Scientist: The target is the ribonuclease VapC from Gammaproteobacteria: MIVLDTNIIAALMLPVPNEKVIEWLDSQQHHHLYLPSIVIAEVRFGLQRMPSGQRQAAFFKQFSSLLQTLFIGRVLGFAQQEAEIYAILRAAREAQGKPMSICDAQIAAIARVHDFALATRNTKDFEGCGIRLINPFERLL

The starting nanobody, numbered sequentially like the target: QVQLVESGGGLVQAGGSLRLSCAASGFTFNDVMTYWYRQAPGKEREWVAAIWPDPDLAEYADSVKGRFTISRDNAKNTVYLQMNSLKPEDTAVYYCYVLYDGPYWGQGTQVTVSA

Predicted complex (target, then binder):
């Protein structure tokens, strides 16, 4: 079971696709892929900031399609249990001089609560969180 | 079951034209982007073009911009690649690709451009 960070979703939506992320996705059981609600917020915020027009509308439609197909029934929320883990993880990272952003700490907490791996481009941002880390942008060989 | 079937490849002289087709079935074609990729012998697969569900929105790799046109017919569940002013470096197997409930690739169609 693998939680996807925002940069993985962005790579899947770009019209100029990332071949390494596609190869990684080809190797996965797609029903094992999960999306944090925080990632939905970040993606939709980024799309909302685009200039209004056909391109923005096309990206919104693309993302809605992914939610209804690839991730149907596999969106993870942030509630009390995640909030408690969030506080522990974020405080521990600050004590190490490696502060986390609010969004990264929330994503990490969601992954930690479910004992899922996290796929991200920026594995260093999640080190020491007790989470298995996967970087689909790097070749496994 | 999702299927993508490419056709229209062949042998053509430099400066010539070909039109590739990708027939799609087993999914909601009108809601997804479709891509063309190509792979030359001994090289990594490279992106060529993409088209949104809105047929007016397309993107191209710099190497084919102005020569290739991607289009779609949503009523026929088909994506096209019109290839004009073909060059020997366009020689490759051409693949269509979609991301739906997972990634799906066609089997590919060979394009060979002779000098």
């Amino acid at each position: 079971m693998i939680v996807l960070d925002t940069n993985i979703i962005a790579a899947l939506m770009l019209p100029v696709p990332n071949e390494k992320v596609i190869e990684w996705l080809d190797s996965q059981q797609h029903h094992h892929l999960y999306l944090p609600s925080i990632v939905i917020a970040e993606v939709r915020f980024g799309l909302q900031r685009m200039p209004s027009g056909q391109r923005q509308a096309a990206f919104f439609k693309q993302f809605s399609s992914l939610l209804q197909t690839l991730f149907i029934g596999r969106v993870l929320g942030f509630a009390q249990q995640e909030a408690e883990i969030y506080a522990i993880l974020r405080a521990a990272r600050e004590a190490q001089g490696k502060p986390m952003s609010i969004c990264d700490a929330q994503i990490a907490a969601i992954a930690r609560v479910h004992d899922f791996a996290l796929a991200t481009r920026n594995t260093k941002d999640f080190e020491g969180c007790g989470i298995r880390l996967i970087n689909p942008f790097e070749r496994l060989l | 079951q999702v299927q993508l079937v490419e056709s229209g490849g062949g042998l053509v002289q430099a400066g010539g034209s070909l039109r590739l087709s990708c027939a799609a079935s087993g999914f909601t074609f009108n809601d997804v982007m479709t891509y063309w990729y190509r792979q030359a012998p001994g090289k990594e697969r490279e992106w060529v073009a993409a088209i949104w569900p809105d047929p007016d929105l397309a993107e191209y790799a710099d190497s084919v911009k102005g020569r290739f046109t991607i289009s779609r017919d949503n009523a026929k569940n088909t994506v096209y690649l019109q290839m004009n002013s073909l060059k020997p470096e366009d020689t490759a197997v051409y693949y269509c690709y979609v991301l739906y409930d997972g990634p799906y690739w066609g089997q590919g169609t060979q394009v060979t451009v002779s000098a």

Colleague: Every structure and binding outcome here is a prediction from modelled interfaces, not a measurement.

Scientist: Tell me whether M33F+Y100V affects binding. The binder's M33 rests against target P15 and Q62, and its Y100 against target T69, with a backbone hydrogen bond.

Colleague: It seems to: predicted binding weakens sharply. No reliable pose emerges, so contacts can't explain why. The starting design stays.

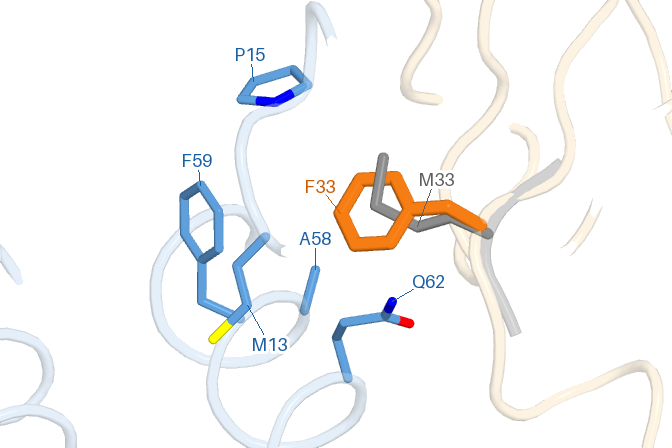
M33F near target P15, F59 and Q62, with the old side chain gray, the new one orange and target residues blue. These views use one predicted model apiece and draw its polar contacts as dashes; a bond that most other predictions lack is treated as absent in the text.

Scientist: Does M33F+W52Y+D54G strengthen binding? In CDR2, W52 lies against target P15, A58 and F59, while D54 grazes target Q54.

Colleague: Yes, stronger binding is predicted, making this the best design so far. F33 adds target F59 and a backbone hydrogen bond to Q62. Y52 keeps the tryptophan's partners and hydrogen-bonds to target R55, while G54 brushes target K61. The aromatics plausibly suit this largely nonpolar patch, though no change is isolated.

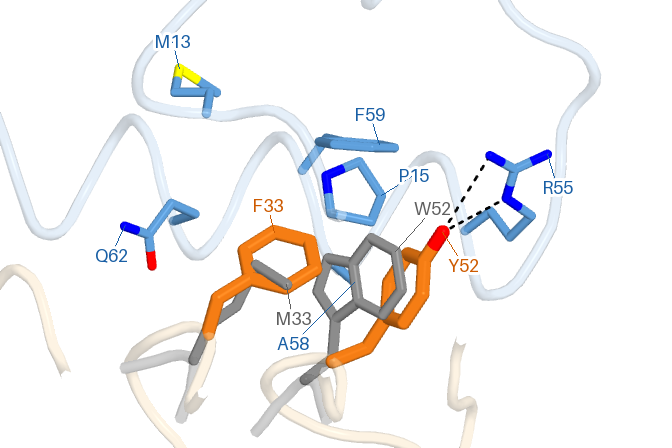
W52Y and M33F beside target P15, R55, F59 and Q62.

Scientist: Would L57Q+E59I+D101I make binding worse or better? L57 touches target Q54 and R55, E59 touches P15, and D101 touches T69.

Colleague: Worse, by prediction. Q57 loses target R55, while both isoleucines keep the old partners. The binder's F33 also leaves target P15, so the patch may fit less snugly.

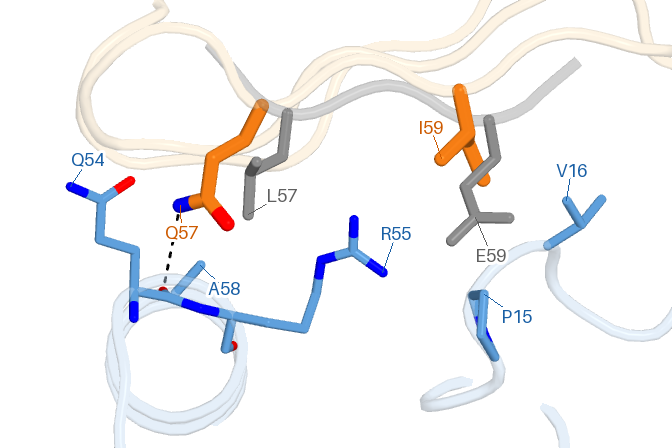
L57Q and E59I near target P15, Q54 and R55.

Scientist: What about Y35L+L99Y? Y35 hydrogen-bonds to target L14's backbone and touches P15 and P17. In CDR3, L99 nestles among target L12, L25 and L66.

Colleague: Predicted binding weakens greatly. L35, with no hydroxyl, keeps only target P17. Y99 adds target L70 but may crowd that leucine cluster. Either change could be responsible.

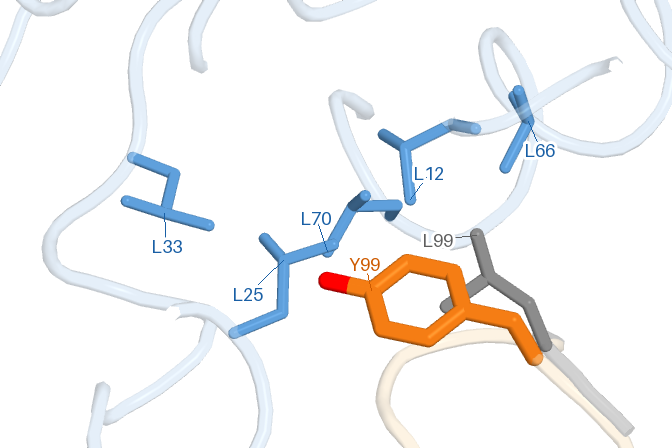
L99Y among target L12, L25, L66 and L70.

Scientist: Does D31V+F33Q+P53D bring stronger binding? D31 forms a salt bridge with target K61, F33 covers P15, F59 and Q62, and P53 touches A58 and K61.

Colleague: No, modelled binding is far weaker, with no trustworthy pose. Polar replacements at 33 and 53 may suit the nonpolar surface poorly, but that is inference.

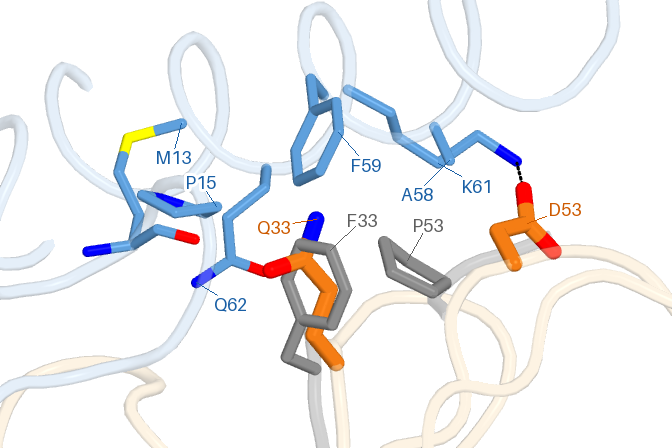
F33Q and P53D near target A58, F59, K61 and Q62.

Scientist: Would Y52F+L57P hurt or help? Y52 spans target P15, R55, A58 and F59, and L57 leans on Q54 and R55.

Colleague: It is predicted to hurt badly. F52 loses the hydrogen bond to target R55 and the F59 contact, while P57 makes no lasting contact. The missing hydroxyl could matter, as could proline distorting the binder's strand.

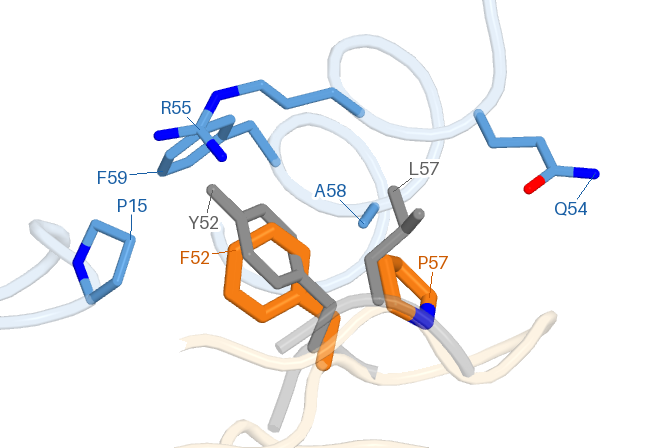
Y52F and L57P near target Q54, R55 and F59.

Scientist: Tell me whether F33L alone matters, given that ring's contacts with target P15, F59 and Q62.

Colleague: It seems to: predicted binding weakens. L33 holds target Q62 but loses P15 and F59. Leucine is hydrophobic too, but apparently lacks the ring's reach.

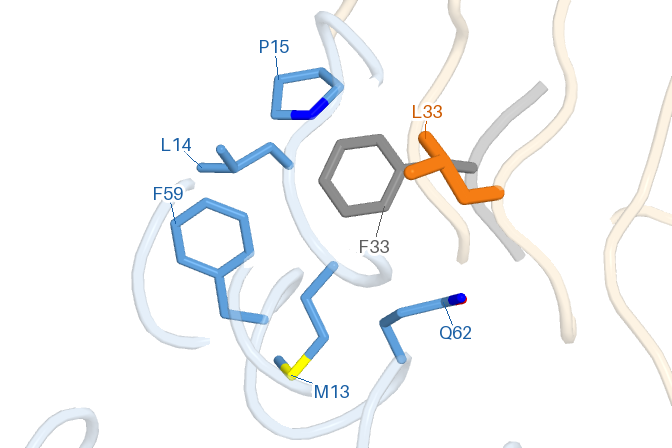
F33L beside target P15, F59 and Q62.

Scientist: Does F33A+Y52E+Y100L improve binding? F33 and Y52 share target P15 and F59, and Y100 sits on T69.

Colleague: No, computed binding falls steeply, and no dependable pose forms. Stripping these aromatics probably removes too much packing surface, though their shares can't be separated.

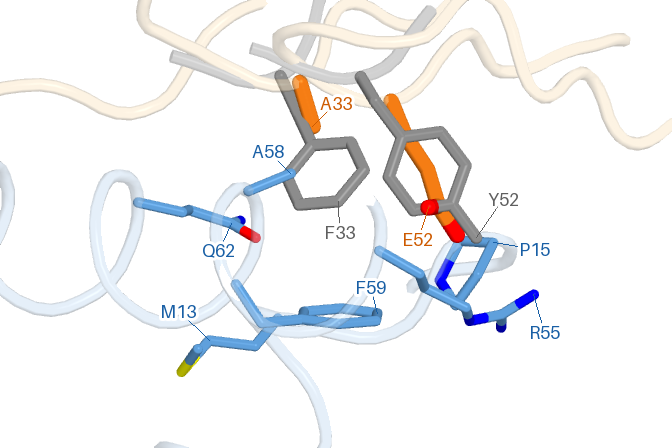
Y52E and F33A near target P15, R55, F59 and Q62.

Scientist: Would D31T, replacing the partner in the salt bridge to target K61, be worse or better?

Colleague: Neither, in the prediction, so D31 stays. T31 only skims target K61, Q62 and S65. The salt bridge seems dispensable, perhaps because water competes for those charges.

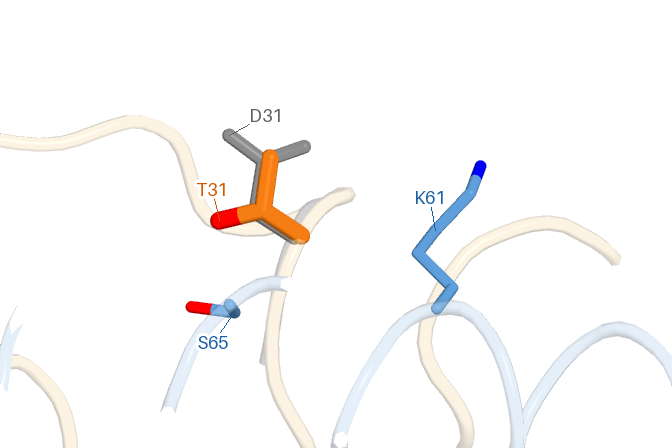
D31T near target K61 and S65.

Scientist: Does V32L+G54D+Y97L affect binding? V32 grazes target Q62 and S65, G54 grazes K61, and Y97 contacts I22.

Colleague: It seems to: predicted binding drops a long way. L32 and L97 keep the same partners, and D54 hydrogen-bonds to target Q54. However, the binder's F33 loses target P15 and its hydrogen bond to Q62, which may outweigh that gain.

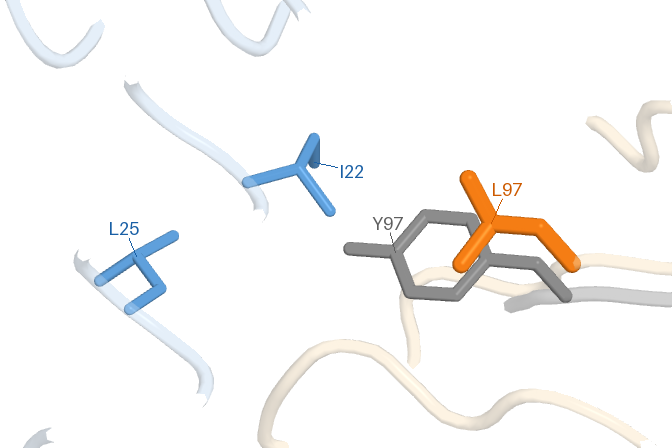
Y97L near target I22 and L25.

Scientist: Does P55V give stronger binding? That CDR2 proline rests on target Q54.

Colleague: Yes, predicted binding improves, and this becomes the best design so far. V55 still touches target Q54, and the binder's N30 actually loses a hydrogen bond to target K61. Contacts don't explain the gain; perhaps the loop settles better without proline.

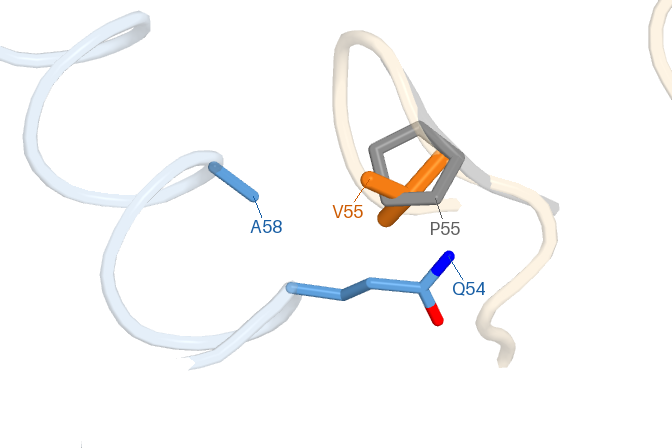
P55V beside target Q54 and A58.

Scientist: Would L57R be worse or better than the leucine lying against target Q54 and R55?

Colleague: Worse, as modelled. R57 puts positive charge beside target R55, and the salt bridge between R55 and the binder's E59 disappears. Repulsion probably contributes.

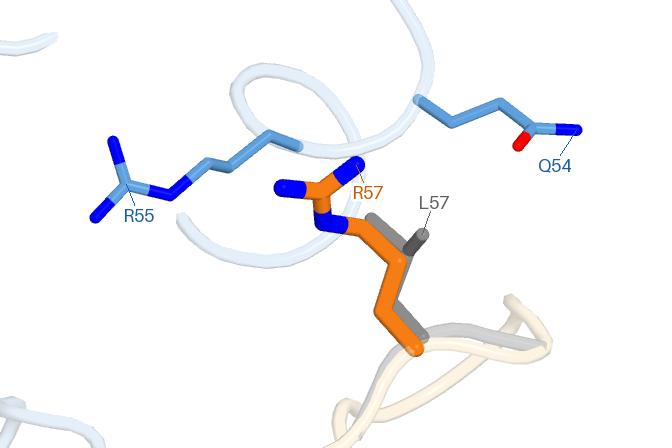
L57R beside target Q54 and R55.

Scientist: Tell me whether F29L+P103S affects binding. F29 has no persistent target contact, while P103, in CDR3, touches target L25.

Colleague: It seems to: predicted binding improves, so both changes enter the best design so far. S103 keeps target L25 and hydrogen-bonds to D26. L29 stays off the target, but nearby V32 now packs against target Q62. Either change, or both, may help.

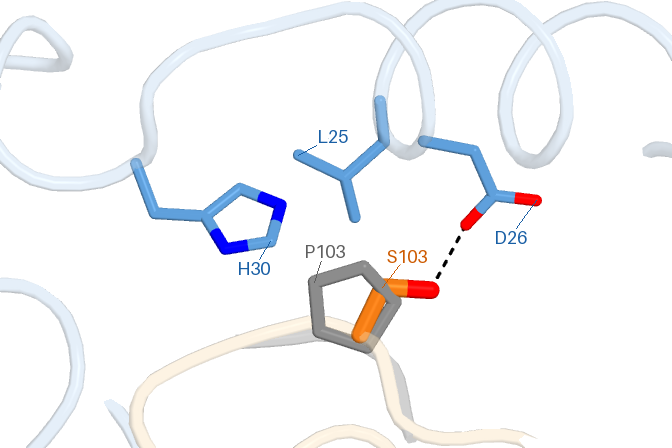
P103S near target L25, D26 and H30.

Scientist: Does Y52D beat the tyrosine, which covers target P15, A58 and F59 and hydrogen-bonds to R55?

Colleague: No, much weaker binding is predicted. D52 forms a salt bridge with target R55 but abandons P15 and F59. A charge pair apparently can't replace the ring's packing.

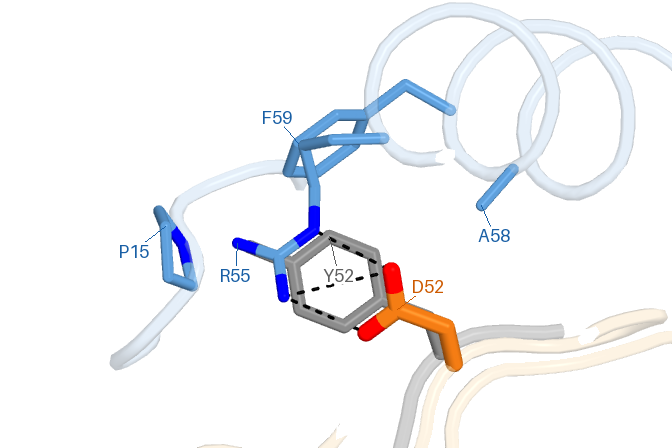
Y52D near target P15, R55, A58 and F59.

Scientist: Would G102R make things worse or better? The glycine just brushes target H30 and L70.

Colleague: Neither; predicted binding is about level, so G102 stays. R102 packs against target H30, but the binder's V32 and S103 lose packing on target Q62 and L25, respectively. These effects may cancel.

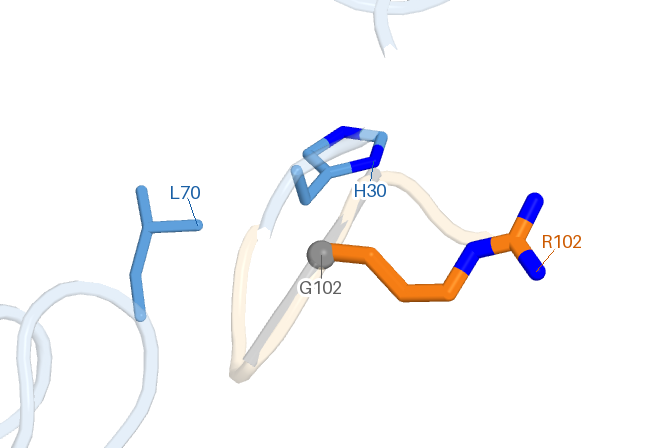
G102R near target H30 and L70.

Scientist: Does F33W+G54K affect binding? F33 contacts target P15, F59 and Q62, and G54 lies near K61.

Colleague: It seems to: predicted binding weakens severely. W33 gains target A58 but loses P15, and the binder's Y35 loses target L14 and P15. K54 brings like charge near target K61. Crowding, repulsion or both could be responsible.

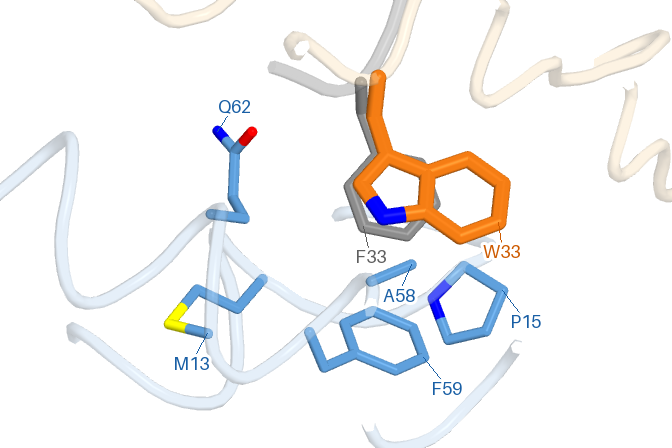
F33W near target P15, A58, F59 and Q62.

Scientist: Which design comes out best overall?

Colleague: The one carrying F29L+M33F+W52Y+D54G+P55V+P103S, predicted to bind far better than the start, with a confidently modelled interface: QVQLVESGGGLVQAGGSLRLSCAASGFTLNDVFTYWYRQAPGKEREWVAAIYPGVDLAEYADSVKGRFTISRDNAKNTVYLQMNSLKPEDTAVYYCYVLYDGSYWGQGTQVTVSA

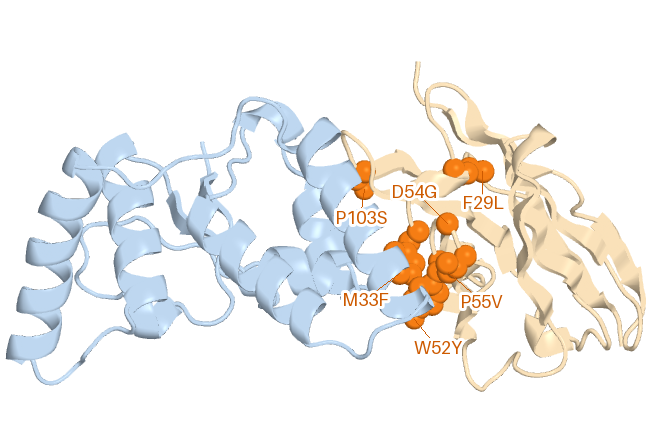
The final complex, with the target pale blue, the binder pale orange and changed side chains as orange spheres.

Scientist: So what does this target want from a binder?

Colleague: The predictions favor aromatic packing around target P15 and F59. Binder F33 and Y52 have the clearest support, since leucine at 33 and aspartate at 52 each fare worse alone. Binder Y35 and W47 add hydrogen bonds to the target backbone there. Near target Q54 and R55, the predictions favor binder V55 and L57, with E59 pairing with R55.

On the CDR3 side, the best design puts Y97 on target I22, L99 in the leucine cluster, Y100 on T69 and S103's hydroxyl by D26, though none is tested alone. Binder positions 31 and 102 look more tolerant.

The predictions argue against shrinking the central rings, trading their packing for a salt bridge, or placing positive charge beside target R55 and possibly K61.